# Mutating a nanobody against a SleB domain protein

The target is the cell wall hydrolase SleB domain-containing protein from a Prolixibacteraceae bacterium.

Target sequence, possibly a single domain: MDGRKPLQDYAEITFMALTIWREARGESMIGKAGVAHSILNRVKHPKWWGKTVMEVLFKKWQYSSLTDPNDPQLTTWPKSDPLWRECLTVAHDVYYGLMDNPVPGSDSYHDISIPSPKWATPDMFVRQVGRLKFYNVDKDYEA

Starting nanobody, numbered sequentially along the chain: EVQLVESGGGLVQAGGSLRLSCVASGITLEGDETAWYRQPPGNERDWVATIDDYVKLYADSVKGRFTVSRDNAKNTLYLQMNSLEPEDTATYYCWDHNNDIWGQGTLVTVSS

The predicted pose of the binder on its target:
């Protein structure tokens, strides 16, 4: 392993990778990169999302696969799933700025199989990648 | 018949360059997400690079040395590999994500 990374970085990378694996493991590398970048874009706009990857990921009601006891993914674990390595690669490279953002400005996404959520308006739409539609909903809100 | 056929592999010394090609027939690559993967001897297949109409993405180990490109008129995906290292030794495969079709692979051997 080149270089020594702070333990907090590894924890954040791991939880980013777990989020990708639980929510998007079947998506392409581009789709996975979009999910990872949406997490980091929230960190860059901390007004209500959180200031760190951990704060963003564990904010109540935002990533149900990490926080909702009723989400069936809450207890899943990759074990030896070969898709886990792609999720780790994407999380690591996005976290350290080594992978370009295929969905610039995006902070939110949903699967095409669900009805469009109220927050997902057409003027916020960025791009569809595979089964995920990506949006930029964070526009300097004034509460 | 739908096929992806890789070519351009071979033996090269460290520091050298190779250009791989992947010619598609029976499908059109334009509009698709297409990628290069590689399988080092005795190891699992690893992602190398991906291209679609919007972005090019690279594995960290090849960034700055490899360039993925696509010529839609020739229906061909390319991988330009520069500054090759022995760790780049692998069978290289192209993949069309949208159709889930793989090529048969082309062997690249980088000697020290």
């Amino acid at each position: 392993m080149d270089g020594r990374k702070p333990l907090q970085d590894y924890a954040e990378i791991t939880f980013m990778a777990l989020t990708i694996w639980r929510e998007a493991r079947g998506e392409s590398m581009i789709g996975k990169a979009g999910v990872a970048h949406s997490i980091l874009n929230r960190v860059k706009h901390p007004k209500w999302w959180g200031k760190t990857v951990m704060e963003v990921l564990f904010k109540k009601w935002q990533y149900s696969s990490l926080t909702d006891p009723n989400d069936p993914q809450l207890t899943t674990w990759p074990k030896s799933d070969p898709l886990w390595r792609e999720c780790l690669t994407v999380a690591h490279d996005v976290y350290y700025g080594l992978m370009d953002n295929p969905v610039p400005g995006s902070d939110s996404y949903h699967d095409i199989s669900i009805p469009s959520p109220k927050w997902a308006t057409p003027d916020m739409f960025v791009r569809q990648v595979g089964r995920l539609k990506f949006y930029n909903v964070d526009k300097d809100y004034e509460a | 018949e739908v096929q992806l056929v890789e070519s351009g592999g071979g033996l090269v010394q460290a520091g050298g360059s190779l250009r791989l090609s992947c010619v598609a027939s029976g499908i059109t690559l334009e509009g698709d997400e297409t990628a290069w993967y590689r399988q080092p001897p005795g190891n699992e297949r690893d992602w190398v690079a991906t291209i679609d109409d919007y972005v090019k993405l690279y594995a960290d180990s090849v960034k700055g040395r490899f360039t993925v490109s696509r010529d839609n008129a020739k229906n061909t995906l390319y991988l330009q590999m520069n500054s090759l290292e022995p760790e780049d030794t692998a069978t290289y495969y192209c993949w069309d994500h949208n159709n889930d079709i793989w090529g048969q692979g082309t062997l690249v051997t980088v000697s020290s």

All structures and binding effects here are computed predictions, not experimental measurements.

## D52→Y + Y54→D + V55→Y

In the binder's CDR2 loop, D52 touches target I30 and forms a salt bridge with target R127. Y54 rests on that arginine, and V55 meets target I30 and P102. What happens with tyrosines at 52 and 55 and aspartate at 54?

Prediction: Affinity decreases sharply, and the starting design remains the running best. Both tyrosines touch target R127 and binder D53 takes over the salt bridge, but D54 has no lasting contact and Y55 misses target I30. Those losses may outweigh the gains.

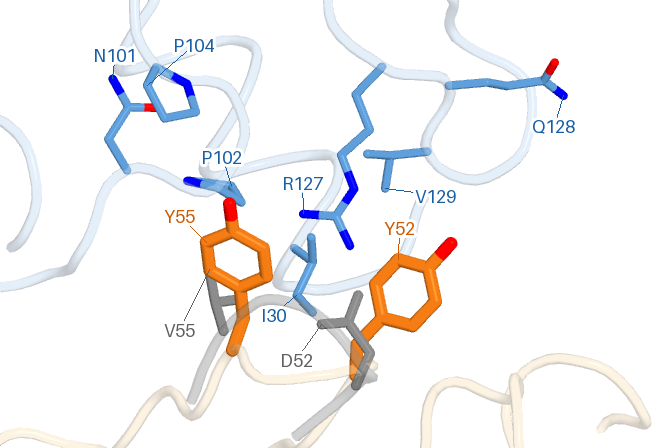
V55→Y and D52→Y near target I30, P102 and R127, with old side chains gray, new ones orange and target residues blue. In every panel, a dashed line is a polar contact in that particular model; the description keeps to bonds found in a majority of the models.

## D52→L + Y54→F + L57→I

Binder L57, also in CDR2, lies against target I30, M99 and D100. What if it becomes isoleucine while D52 and Y54, both partners of target R127, lose their polar groups?

Prediction: The effect is negative, so the candidate is dropped. L52 keeps target I30 but cedes the salt bridge to binder D53, F54 loses steady contact, and I57 trades target D100 for M29. A greasier loop may be a poorer match for the charged arginine.

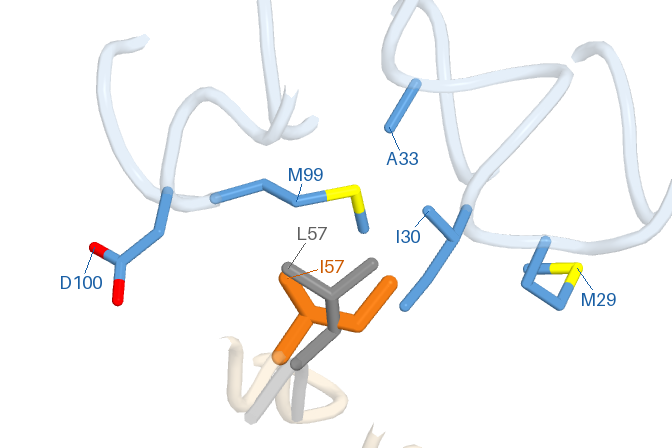
L57→I beside target M29, I30, M99 and D100.

## V55→I

Binder V55 sits against target I30 and P102. Does one more carbon matter?

Prediction: Affinity increases, and this candidate becomes the running best. I55 keeps both contacts and reaches target D100. In CDR1, E33 gains packing against target S28 and a hydrogen bond to the target I30 backbone. Isoleucine probably fills this largely nonpolar patch more fully.

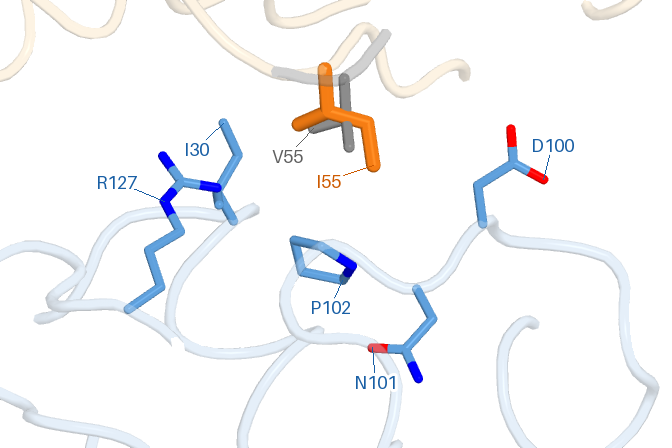
V55→I among target I30, D100 and P102.

## T50→A + I55→L + L57→K

All three CDR2 residues touch target I30, with I55 also reaching target D100 and P102, and L57 target M99 and D100. How do alanine, leucine and lysine fare here?

Prediction: The effect is strongly negative, and the mutations are discarded. No reliable binding pose emerges. Placing lysine's charge beside target I30 and M99 could be costly, though the other mutations may contribute.

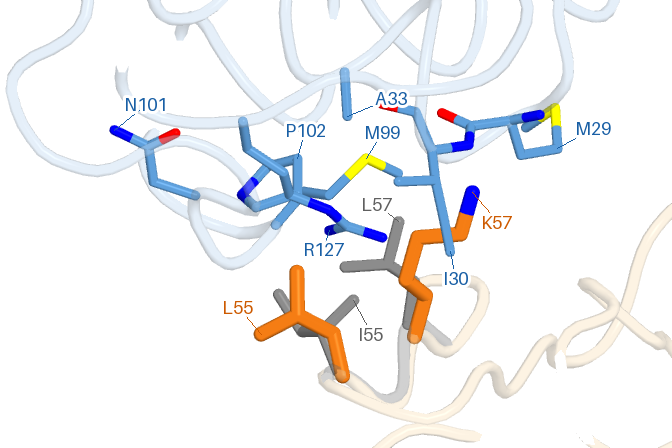
L57→K and I55→L overlaid on the earlier pose, near target I30, M99 and P102.

## E33→L + L57→Y + H97→Y

Binder E33 hydrogen-bonds to target S28 and the I30 backbone, while H97 in CDR3 leans on that serine. What follows if E33 turns nonpolar and tyrosines replace both H97 and L57, the neighbor of target M99?

Prediction: Affinity decreases greatly, leaving the running best unchanged. The binder's placement becomes uncertain. Leucine cannot make glutamate's side-chain hydrogen bonds, and the larger rings may crowd the interface.

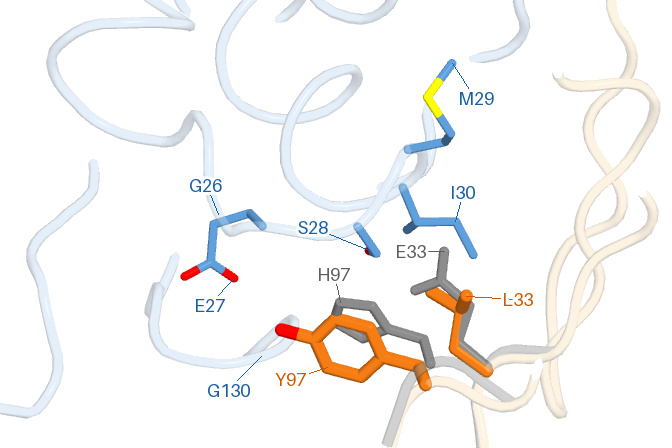
H97→Y and E33→L on the earlier pose, near target E27, S28 and I30.

## E33→Q + Y54→L + L57→F

Glutamine removes the charge from binder E33 but could still hydrogen-bond to target S28. How does it fare alongside leucine for Y54, on target R127, and phenylalanine for L57, on target I30, M99 and D100?

Prediction: A large negative effect rules this candidate out. With no dependable pose, contacts cannot explain it. Lost charge at 33 and extra bulk at 57 are both plausible causes.

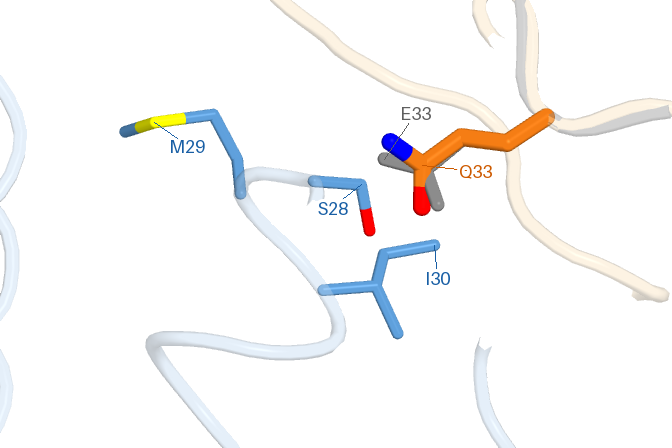
E33→Q superimposed on the earlier pose, beside target S28, M29 and I30.

## E33→Q + T50→Y + H97→S

Binder T50 touches target I30, H97 touches target S28, and E33 touches both. What if E33→Q comes with a larger residue at 50 and a smaller one at 97?

Prediction: Affinity decreases steeply, and nothing is carried forward. The bound arrangement is unresolved. Tyrosine may not fit in threonine's space, although its share of the loss is unknown.

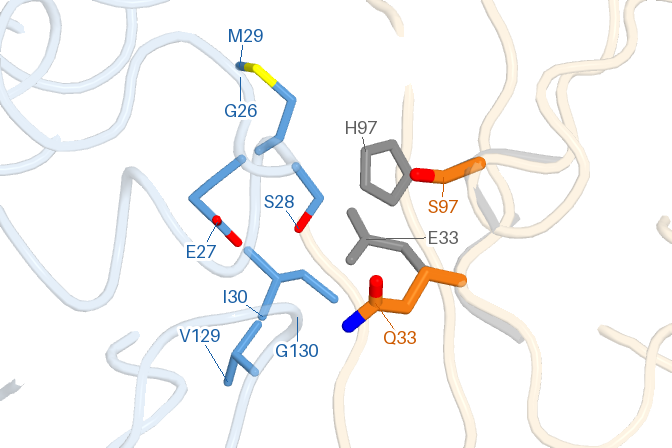
E33→Q and H97→S on the earlier pose, near target S28, I30 and G130.

## I55→Y

Binder I55 contacts target I30, D100 and P102. What does an aromatic ring do here on its own?

Prediction: The effect is strongly negative, so I55 stays. Y55 keeps target P102 and reaches R127, but loses target I30 and D100. The ring seems unable to settle where a compact, branched side chain fits.

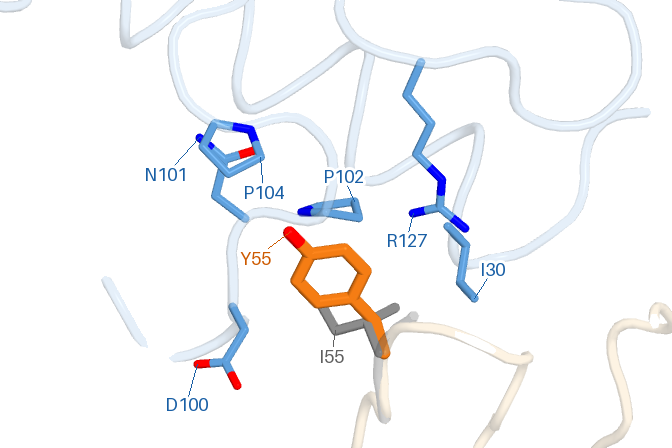
I55→Y with target I30, D100, P102 and R127.

## Y54→V

Binder Y54 lies against target R127. What changes when valine replaces the ring?

Prediction: Affinity is about the same, and the running best keeps Y54. Valine still touches target R127, suggesting that this contact needs no aromatic ring.

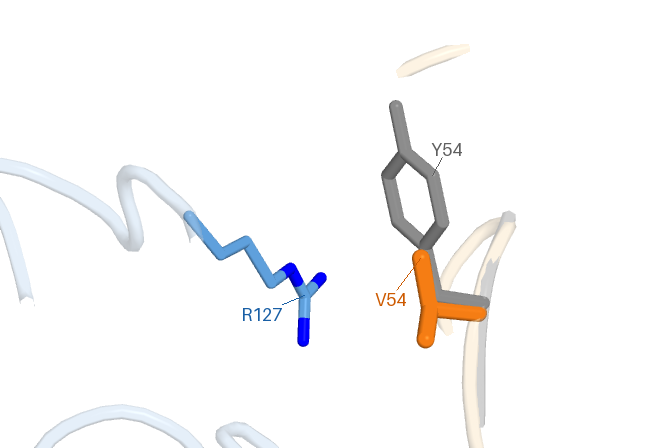
Y54→V next to target R127.

## E33→Q + T50→W + H97→E

Together, binder E33, T50 and H97 cover target S28 and I30. Suppose the negative charge moves from 33 to 97 and tryptophan enters at 50: which way does predicted affinity go?

Prediction: It decreases by a wide margin, and the candidate is set aside. No trustworthy pose is found. Tryptophan may be too bulky, but the shifted charge could matter as well.

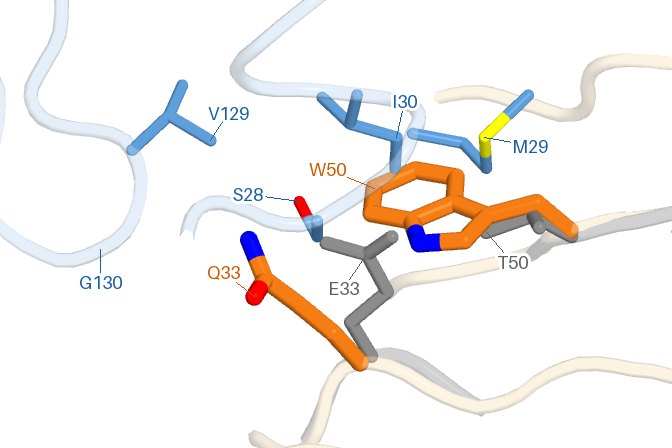
E33→Q and T50→W laid over the earlier pose, near target S28, M29 and I30.

## D52→Y + Y54→D + I55→F

Binder D52 and Y54 engage target R127, while I55 spans target I30, D100 and P102. What comes of swapping the first two and putting phenylalanine at 55?

Prediction: The effect is large and negative, so the running best stands. Y52 touches only target I30, D54 has no stable partner, and F55 meets target D100, N101 and P102 but not I30. Binder E33 also loses its bond to the target I30 backbone. The missing salt bridge and looser fit probably both contribute.

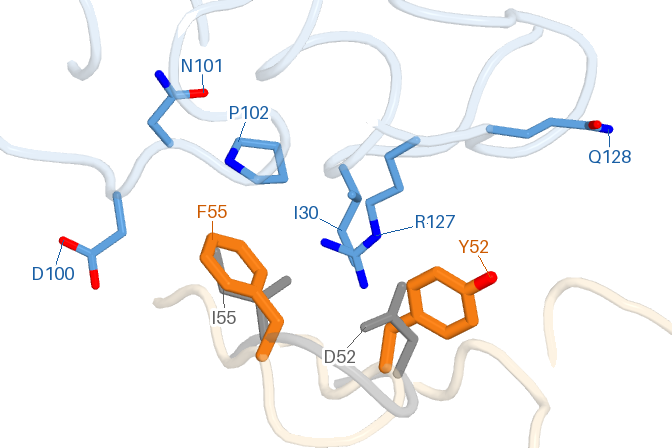
I55→F and D52→Y near target I30, P102 and R127.

## E30→S

Binder E30, in CDR1, makes no consistent contact with the target. Does a small, neutral serine make a difference?

Prediction: The effect is roughly neutral, and E30 is retained. Serine finds no steady partner either, which likely explains the result.

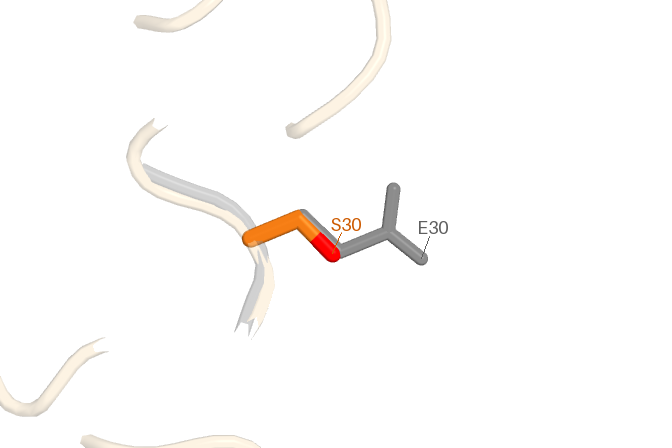
E30→S, with no target residue near enough to draw.

## D32→N + Y54→V + K56→A

Binder D32 in CDR1 has no steady target contact. In CDR2, Y54 rests on target R127 and K56 only grazes target D100. What happens when two charges and a ring are removed?

Prediction: Affinity increases, and all three mutations join the running best. Their own contacts stay much the same. Elsewhere, binder H97 gains packing against target E27 and a hydrogen bond to the target S28 backbone, while binder E33 loses its bond to the target I30 backbone. The loops may seat slightly differently. Since Y54→V alone is neutral, the gain probably involves D32→N, K56→A or the combination.

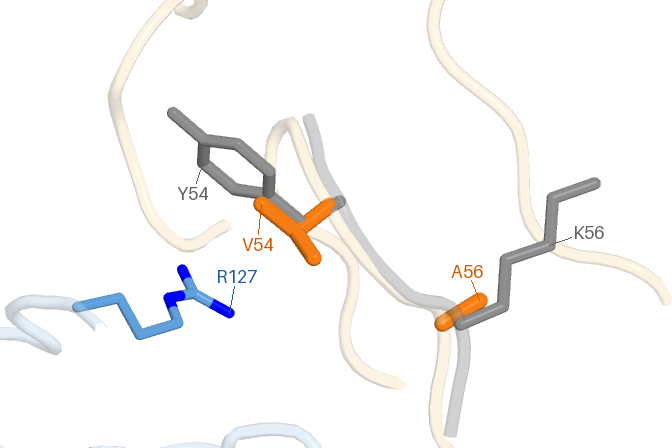
Y54→V and K56→A, shown with target R127.

## V54→P

Binder V54 touches target R127. How does proline, similar in size but more rigid, compare?

Prediction: Affinity decreases sharply, so V54 stays. P54 loses the arginine, and binder E33, Y37 and I55 lose contacts with target S28, E86 and I30, respectively. Binder L57 gains target M29 and binder K63 pairs with target D93, but binder D60 also nears that like-charged aspartate. Proline may reshape CDR2 and shift the whole pose.

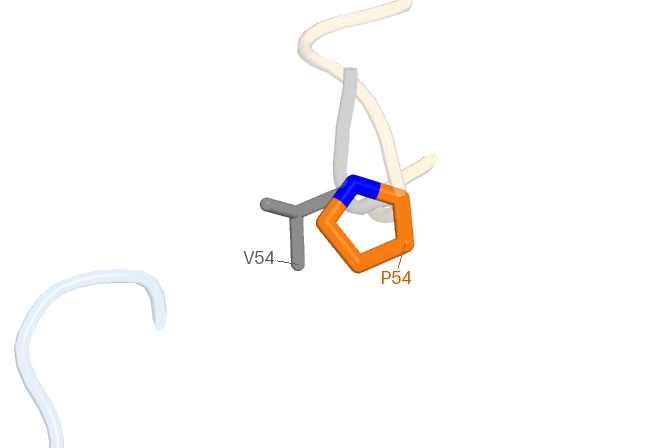
V54→P with the old binder laid onto the new pose and no target residue near enough to draw.

## D52→P

Binder D52 touches target I30 and pairs its charge with target R127. What does proline do here?

Prediction: The effect is strongly negative, and D52 is kept. The binder cannot be placed with confidence. Proline removes the charge and may also distort the loop.

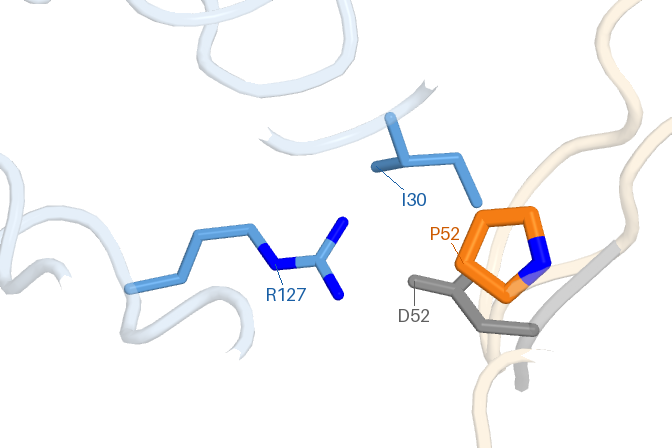
D52→P on the earlier pose, beside target I30 and R127.

## What this target wants from a binder

The best design overall carries D32→N + Y54→V + V55→I + K56→A, and its predicted affinity is far above that of the starting nanobody.

Final sequence: EVQLVESGGGLVQAGGSLRLSCVASGITLEGNETAWYRQPPGNERDWVATIDDVIALYADSVKGRFTVSRDNAKNTLYLQMNSLEPEDTATYYCWDHNNDIWGQGTLVTVSS

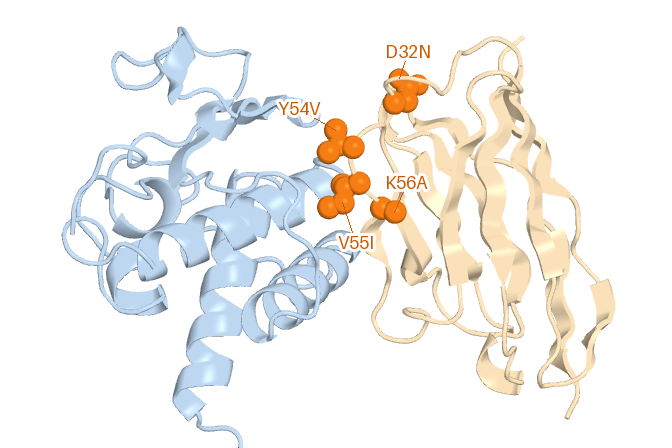
The final complex, with the target pale blue, the binder pale orange and the mutated side chains as orange spheres.

In this confidently modelled interface, binder T50, D52, I55 and L57 surround target I30. The predictions favor compact side chains here, most clearly isoleucine at 55. They also favor aspartate at 52 facing target R127, while valine or tyrosine can serve at 54.

Binder E33 and H97 supply hydrogen bonds to target G26, S28 and G130. Keeping them, along with T50 and L57, is favored, though these positions are only mutated in combinations.

The unmutated framework contributes too. Binder W47 covers target M29 and M99, binder Y37 hydrogen-bonds to target E86, and binder K63 to the target L98 backbone. Binder E44, D46 and the R45 backbone hold target R85.

The predictions disfavor tyrosine at binder position 55 and proline at 52 or 54. Less certainly, they also argue against bulky rings at 50 or 57, a charge at 57, and removing the acids at 33 and 52.